# Antibody Fv variants against a Salinispora secreted protein

The target was a secreted protein from Salinispora, or possibly one domain of it: MLLAATSVFAVALGFPGAAQADVVAQQNPDDVSIQSQDVWTEYWEGANLIGIGKFNADPVDAIPGDSIQACDYYPDGWRVEVRMDINPTGTWETDRVATTHGHKSPYCSPWEGGNLAEETPVLVKVCKVLDDSEEHCEDPVPGWA

Starting Fv, with heavy chain (HC) and light chain (LC) each numbered sequentially: VH: QVQLQESGAEVMKPGASVKISCKATGYTITDYAMEWVKQRPGHGLEWIGEIKPSNGKTYYNEKFKGKATFTADTSSNTAYMQLSSLTSEDSAVYYCARRGPGMDYWGQGTTLTVSS VL: DIELTQSPATLSVTPGDSVSLSCRASQSIGNVLHWYQQKSHESPRLLIKYATYRESGIPSRFSGSGSGTDFTLSINSVETEDFGMYFCQQLSTRPLTFGGGTKLEIK

Backbone model:
Amino acid sequence: MLLAATSVFAVALGFPGAAQADVVAQQNPDDVSIQSQDVWTEYWEGANLIGIGKFNADPVDAIPGDSIQACDYYPDGWRVEVRMDINPTGTWETDRVATTHGHKSPYCSPWEGGNLAEETPVLVKVCKVLDDSEEHCEDPVPGWA
Amino acid sequence: QVQLQESGAEVMKPGASVKISCKATGYTITDYAMEWVKQRPGHGLEWIGEIKPSNGKTYYNEKFKGKATFTADTSSNTAYMQLSSLTSEDSAVYYCARRGPGMDYWGQGTTLTVSS
Amino acid sequence: DIELTQSPATLSVTPGDSVSLSCRASQSIGNVLHWYQQKSHESPRLLIKYATYRESGIPSRFSGSGSGTDFTLSINSVETEDFGMYFCQQLSTRPLTFGGGTKLEIK
């Protein structure tokens, strides 16, 4: 599809004989390289799905944009925790957390929201956490608000 | 726009091997697992296994261990599945699929015909 | 392995009818069940994720319900473009498995 849907045309319309510098008015391709990106990351042990971490970049129906959710699917006494590093700098910094603490599996936490500027980079990871501070995490996955 | 482009249809003799490619565009394959699925007429969809291109880990359905081998080339953004020791039971359409929330993007399918 | 049993195997309807497709799991899978549509000579397309969440771009006439072992895909007012195969799939336990499918066909 080209198109574009619409926009815009320059200034010289037709091609032969037009005296103008602008060929067409068109979408800036830079928007394609820095676009919103959801995150979906899973924690498995053996054959069993333990938990899921989600980042939803744009609002969809009742799900808020720029928000994270943790889901726990395995009854093992551990909680599932989703952590987000906003504007990551190379050293991990947890800026937002969603957790299944205090709930038996299966359970998904509320969406933990907050507005982010468009094109804000994030890193999201899912962890299995025991209340005594033992934890195991998957590698972070990049997303964009 | 995420797209998975598989290699073209293959006609093979029993005992041969074939390697099917799955080139991804619109995303980086190290960000998601890649699934492989077999479909035979009248047999529905059958999960072969998956590869996590970020670390090369693979998980195979036990029915396909020794039959299928997954690899990925991150520099070309392409995943591969090799099928060995082909028999007529391997005749099928083979899909690659990205695993997000479910299998959210699928290749167009590679038809493999194994006949004597 | 978790077995998914879809019923009916074939559902013959007239456009405008509303239908429900069943998927039953051999053990509880929470809500980790996805629905796919496959039209003739096409790849599967994700319709519903996690039992109830419609994938982006899927018409609102499609909906999913259920949890545990019993799941339903509903199509309100079937359109001619909806005819084809429908598969459920679980992601709770490896090996990942699909149901046998329900064929939705014109009466």

No binding was measured; all structures and outcomes here are predictions.

## 1. HC 52, HC 101 and LC 94

Asparagine in place of HC Lys52, tryptophan in place of HC Pro101 and valine in place of LC Arg94 were assessed together. The predicted verdict was a large loss. In the parent sequence, Lys52 (CDR-H2) formed a salt bridge with target Glu138, Pro101 (CDR-H3) lay against target Trp40, and Arg94 (CDR-L3) engaged target Trp44, Gly46 and Ala47. The variant could not be placed reliably, leaving the cause unresolved.

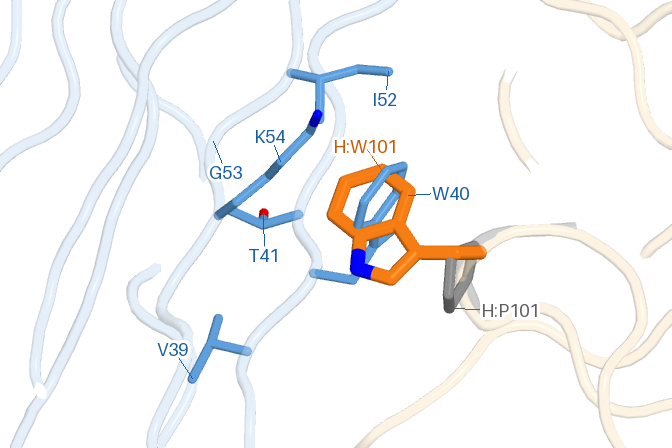
Tryptophan in place of HC Pro101 near target Trp40 and Ile52, overlaid on the parent pose, with the old side chain gray, the new one orange and target residues blue. Here and below, any dashes link polar atoms that lie close in one sampled model; the text follows the consensus of the predictions, so the two can differ.

## 2. LC 50 and LC 92

The variant with arginine in place of LC Tyr50 and glutamate in place of LC Ser92 was predicted to bind far worse than the parent sequence. Tyr50 (CDR-L2) had covered target Trp40 and Ile52, while Ser92 (CDR-L3) made a backbone hydrogen bond with target Leu49. No dependable pose emerged, but charges beside these hydrophobic residues may have been unfavorable.

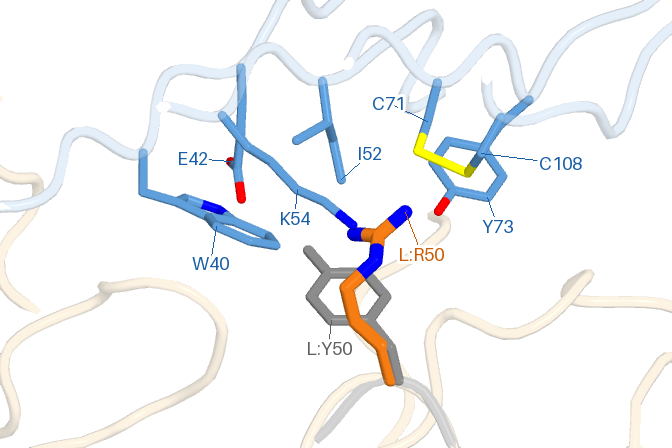
Arginine in place of LC Tyr50 near target Trp40, Glu42 and Ile52, overlaid on the parent pose.

## 3. HC 31, HC 52 and LC 94

The variant carrying serine in place of HC Asp31, asparagine in place of HC Lys52 and glycine in place of LC Arg94 showed a large loss of predicted affinity. Asp31 (CDR-H1) had only grazed target Pro142. Like variant 1, this one had no reliable pose and lacked both Lys52 and Arg94, suggesting that at least one of them mattered.

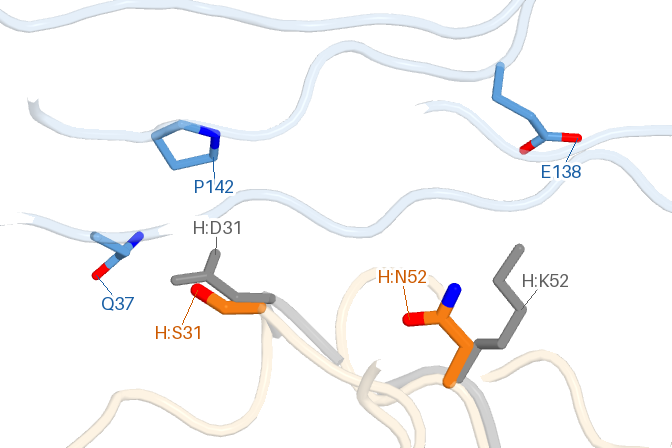
Serine in place of HC Asp31 and asparagine in place of HC Lys52, with target Glu138 and Pro142, overlaid on the parent pose.

## 4. LC 31 and LC 92

With aspartate in place of LC Asn31 and leucine in place of LC Ser92, the Fv was predicted to associate more readily, and it became the parent sequence. In a shifted pose, Asp31 (CDR-L1) kept the hydrogen bond and packing with target Tyr73. Leu92 preserved the backbone bond to target Leu49 and added contact with Tyr73, plausibly burying more of that ring than serine could.

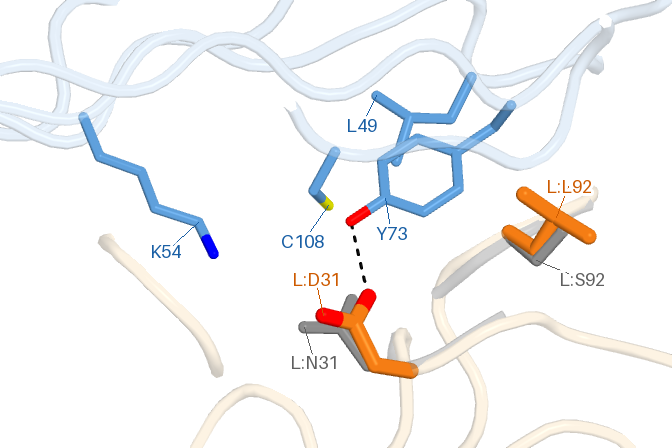
Leucine in place of LC Ser92 and aspartate in place of LC Asn31, with target Leu49 and Tyr73.

## 5. HC 32, LC 53 and LC 56

Glycine in place of HC Tyr32, histidine in place of LC Tyr53 and lysine in place of LC Ser56 left predicted affinity essentially unaltered, and the parent sequence was kept. The pose differed, but His53 (CDR-L2) still met target Trp40 and Ile63, losing Trp111, so a smaller ring seemed adequate. Gly32 gave up a marginal contact with target Val24, and Lys56 merely brushed target Asp58 and Val60.

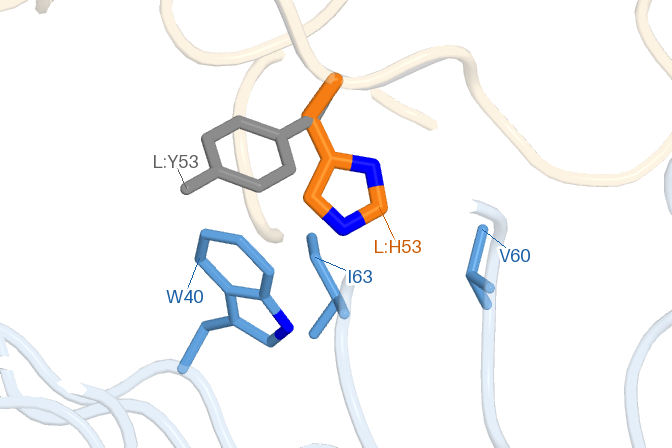
Histidine in place of LC Tyr53, with target Trp40, Val60 and Ile63.

## 6. HC 52, HC 59 and LC 50

Arginine in place of HC Lys52, alanine in place of HC Tyr59 and leucine in place of LC Tyr50 were tested together. The computed verdict was a loss. Leu50 contacted target Trp40 and Lys54, but lost Ile52 and the hydrogen bond to Glu42 that tyrosine made in this parent. HC Arg99 also left target Trp44. Neither residue at HC 52 had a steady contact, and Tyr59 (CDR-H2) had only skimmed target Gly46, making LC 50 the likeliest cause.

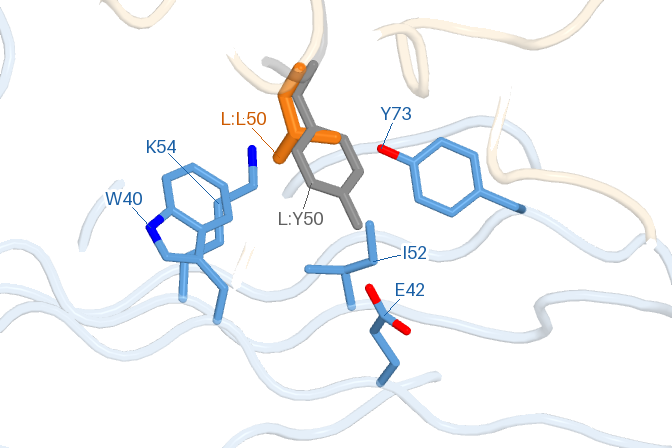
Leucine in place of LC Tyr50, with target Trp40, Glu42, Ile52 and Lys54.

## 7. LC 50, LC 56 and LC 94

The variant with tryptophan in place of LC Tyr50, asparagine in place of LC Ser56 and lysine in place of LC Arg94 was expected to bind about as well as the parent sequence, which was retained. In a different pose, Trp50 made the same contacts as Leu50 had, so its larger ring may have offset the missing hydrogen bond. Lys94 lost the bond to the target Gly46 backbone but still held target Trp44 and Ala47. Position 56 made no steady contact.

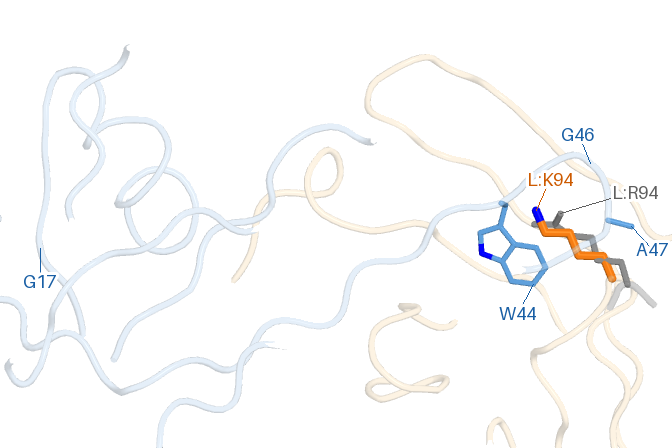
Lysine in place of LC Arg94, with target Trp44, Gly46 and Ala47.

## 8. HC 100, LC 31 and LC 94

The variant carrying aspartate in place of HC Gly100, asparagine in place of LC Asp31 and lysine in place of LC Arg94 showed no appreciable change in predicted affinity and was not adopted. Asn31 kept its hydrogen bond to target Tyr73 but lost the packing, and Lys94 behaved as before. Position 100 (CDR-H3) exchanged a faint contact with target Glu42 for one with Trp40. HC Tyr59 gained target Ala47 while HC Arg99 lost target Trp44, changes that may have cancelled.

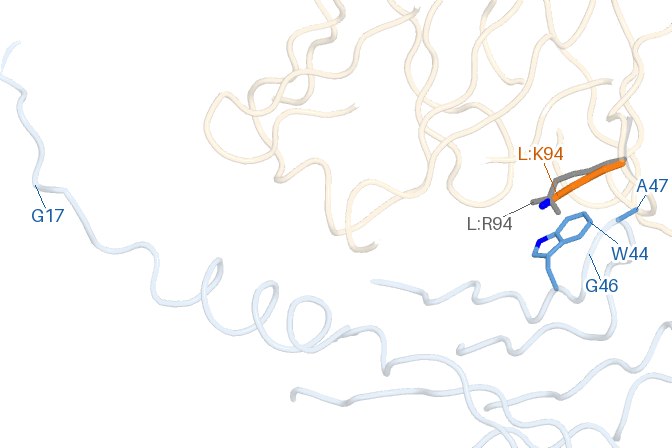
Lysine in place of LC Arg94, shown with target Gly17, Trp44 and Ala47.

## 9. LC 91, LC 94 and LC 96

With glycine in place of LC Leu91, lysine in place of LC Arg94 and phenylalanine in place of LC Leu96, the Fv was expected to associate more readily, and all three CDR-L3 substitutions were carried forward. Phe96 packed against target Trp44, which leucine had scarcely reached, and HC Tyr59 gained target Ala47. Position 91 remained in light contact with target Trp44 and Leu49. Since Lys94 had appeared in two neutral variants, the benefit plausibly came from the new ring, perhaps with glycine making room.

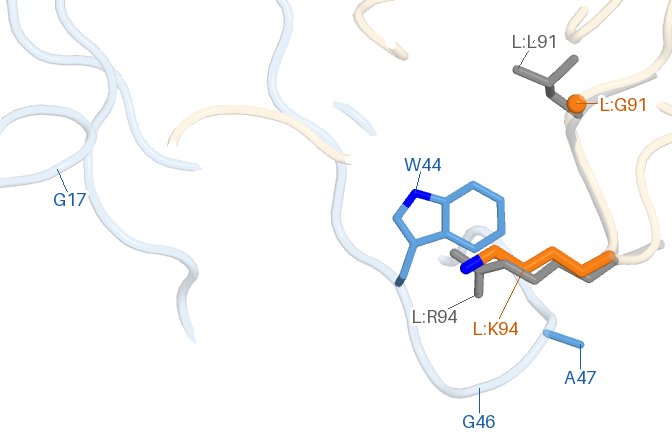
Lysine in place of LC Arg94 and glycine in place of LC Leu91, with target Trp44 and Ala47.

## 10. HC 101 and LC 94

Methionine in place of HC Pro101 and leucine in place of LC Lys94 compromised predicted affinity. Met101 added target Glu42 to its Trp40 contact, and Leu94 kept the contacts of lysine, but LC framework residue Lys49 lost target Trp40. Losing the rigidity of proline or the charge of lysine may have contributed.

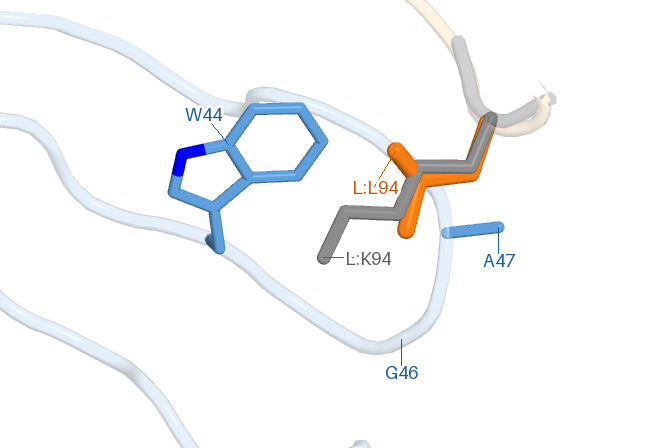
Leucine in place of LC Lys94, with target Trp44, Gly46 and Ala47.

## 11. HC 99, LC 50 and LC 91

Phenylalanine in place of HC Arg99, phenylalanine in place of LC Tyr50 and asparagine in place of LC Gly91 were evaluated together. The predicted verdict was a loss. Phe99 (CDR-H3) touched target Glu42 but gave up the salt bridge to it and the packing on Trp44. Phe50 still covered target Trp40 and Ile52 but had no hydroxyl for Glu42. Depriving that carboxylate of both partners probably outweighed new hydrogen bonds from LC Thr93 to target Ala47 and Asn48. Asn91 made only glancing contacts.

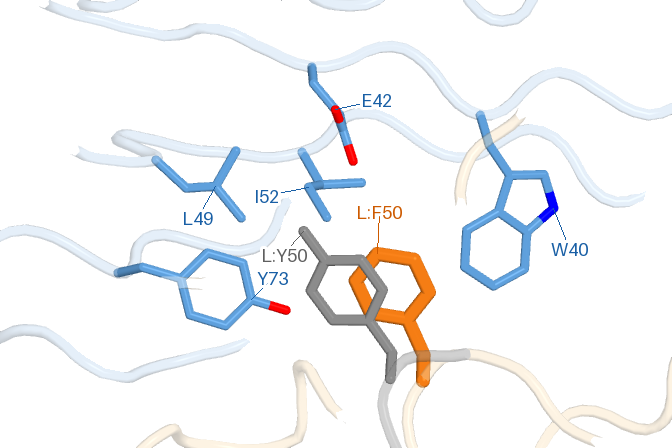
Phenylalanine in place of LC Tyr50, with target Trp40, Glu42 and Ile52.

## 12. HC 101 and LC 92

The variant with arginine in place of HC Pro101 and tyrosine in place of LC Leu92 was predicted to bind worse than the parent sequence. Arg101 stayed on target Trp40 and gained a salt bridge with Asp38. Tyr92 exchanged the backbone bond with target Leu49 for a hydrogen bond to the Tyr73 backbone. LC Thr93 gained a bond to target Ala47, but LC Lys49 again lost target Trp40. The new polar contacts apparently did not repay these disruptions.

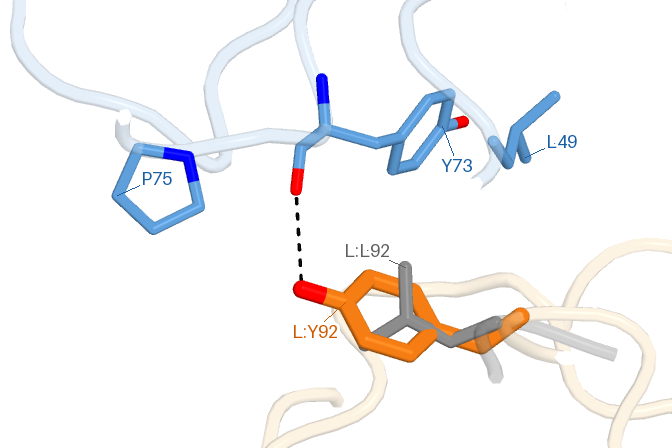
Tyrosine in place of LC Leu92, with target Leu49, Tyr73 and Pro75.

## 13. HC 99, HC 101 and LC 53

The variant carrying asparagine in place of HC Arg99, phenylalanine in place of HC Pro101 and phenylalanine in place of LC Tyr53 showed a large loss of modelled affinity. Asn99 had no lasting contact, forfeiting target Glu42 and Trp44. Phe101 spread across target Trp40, Thr41 and Glu42, while Phe53 kept its packing but lost a hydrogen bond to target Lys54. As in variant 11, the missing salt bridge was a likely contributor.

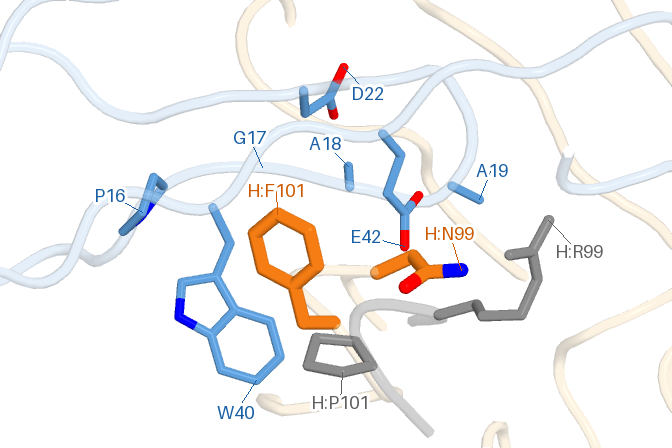
Phenylalanine in place of HC Pro101 and asparagine in place of HC Arg99, with target Trp40 and Glu42.

## 14. LC 53 and LC 92

With serine in place of LC Tyr53 and phenylalanine in place of LC Leu92, the Fv was predicted to associate less readily. Ser53 retained target Trp40 but lost Ile63 and the bond to Lys54. Phe92 reproduced the contacts of leucine, so the loss more plausibly reflected the small side chain at LC 53.

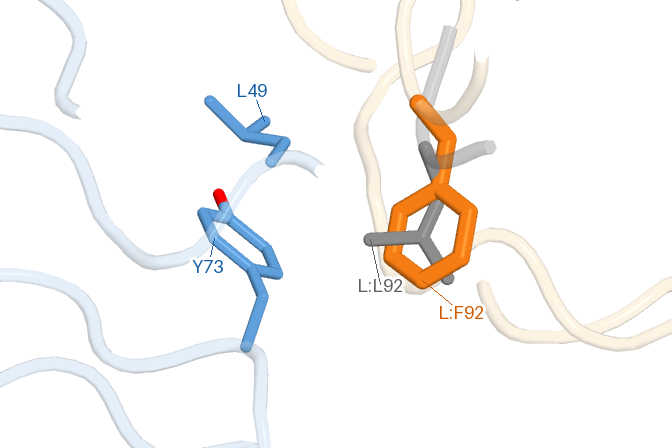
Phenylalanine in place of LC Leu92, with target Leu49 and Tyr73.

## 15. LC 31 and LC 94

Lysine in place of LC Asp31 and leucine in place of LC Lys94 severely compromised predicted affinity. Lys31 lost the hydrogen bond and nearly all contact with target Tyr73, suggesting that this site suited a short hydrogen-bond acceptor. Leu94 again preserved its contacts, and LC Leu92 gained packing on target Leu49. Both Leu94 variants had fared worse, however, so it could have shared responsibility.

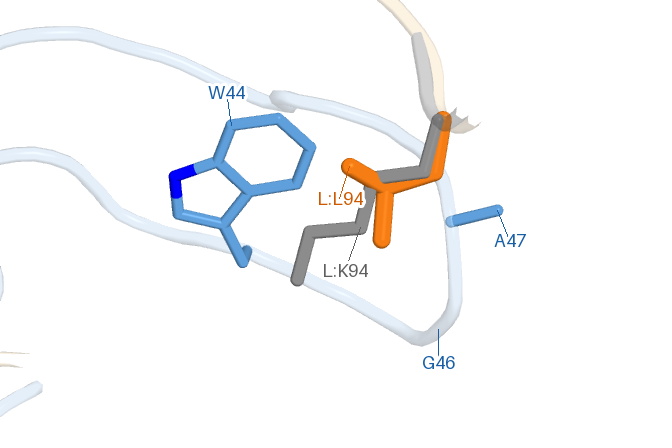
Leucine in place of LC Lys94, shown beside target Trp44 and Ala47.

## 16. HC 28 and HC 31

Isoleucine in place of HC Thr28 and glycine in place of HC Asp31 were assessed together. The computed verdict was neutral, and the parent sequence stayed. Neither CDR-H1 position engaged the target steadily before or after, consistent with the lack of effect.

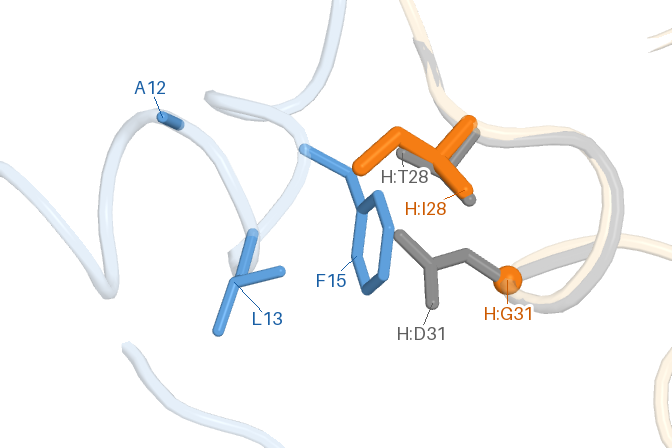
Glycine in place of HC Asp31 and isoleucine in place of HC Thr28, with target Ala12, Leu13 and Phe15.

## 17. LC 30 and LC 55

The variant with serine in place of LC Gly30 and leucine in place of LC Glu55 was predicted to bind better than the parent sequence, and both substitutions were kept. Ser30 (CDR-L1) packed against target Tyr73, where glycine had made no steady contact. As the pose shifted, HC Pro101 reached target Glu42, LC Tyr53 hydrogen-bonded to target Asp38, and LC Leu92 settled against target Leu49. Position 55 (CDR-L2) had no steady contact either way, so any effect of it was presumably indirect.

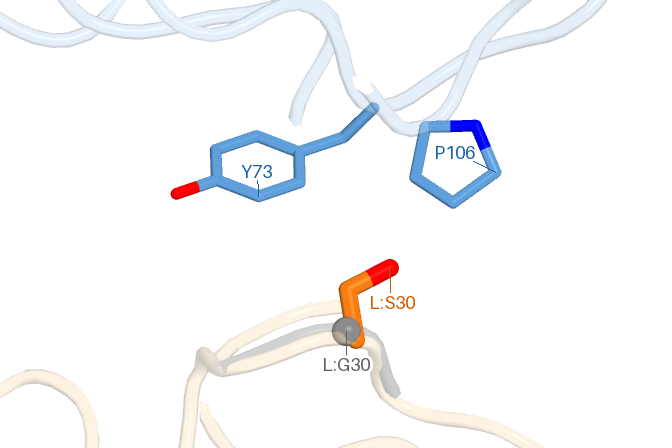
Serine in place of LC Gly30, with target Tyr73 and Pro106.

## Final design and target preferences

Variant 17 was the best overall, with a confidently modelled interface and far better predicted binding than the starting Fv. It combined the LC substitutions of variants 4, 9 and 17 with an unchanged HC.

Final sequence: VH: QVQLQESGAEVMKPGASVKISCKATGYTITDYAMEWVKQRPGHGLEWIGEIKPSNGKTYYNEKFKGKATFTADTSSNTAYMQLSSLTSEDSAVYYCARRGPGMDYWGQGTTLTVSS VL: DIELTQSPATLSVTPGDSVSLSCRASQSISDVLHWYQQKSHESPRLLIKYATYRLSGIPSRFSGSGSGTDFTLSINSVETEDFGMYFCQQGLTKPFTFGGGTKLEIK

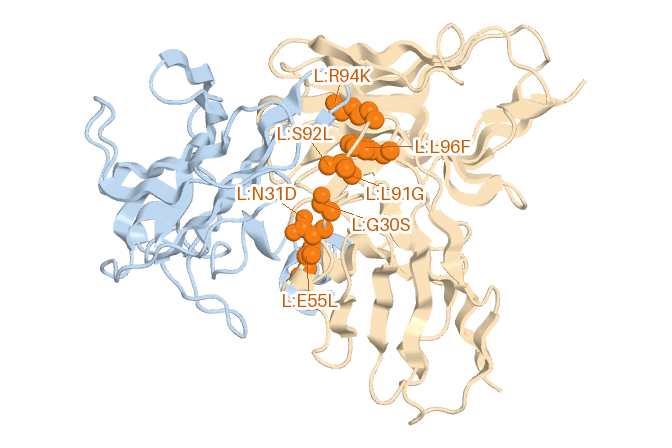
The final complex, with the target pale blue, the Fv pale orange and side chains that differ from the start as orange spheres.

Because substitutions were always combined, individual preferences remained inferences. The predictions favored surrounding three aromatic target residues. Tyr73 suited serine at LC 30, aspartate or asparagine at LC 31, and leucine at LC 92, whose backbone also bonded to target Leu49. Trp40 suited proline at HC 101 and rings at LC 50 and 53, where tyrosine served well and tryptophan and histidine, respectively, were tolerated. Trp44 suited phenylalanine at LC 96, accompanied by glycine at LC 91, and a long, basic side chain at LC 94, whose backbone bonded to target Ala47. Among these rings, target Glu42 favored a salt bridge from HC Arg99.

The predictions argued against replacing HC Arg99 or Pro101, and against uncharged residues at LC 94, lysine at LC 31, serine at LC 53 and non-aromatic residues at LC 50. They also disfavored phenylalanine at LC 50 or 53, and glutamate or aromatic residues at LC 92. Changes in CDR-H1 and at LC 56 appeared to offer little.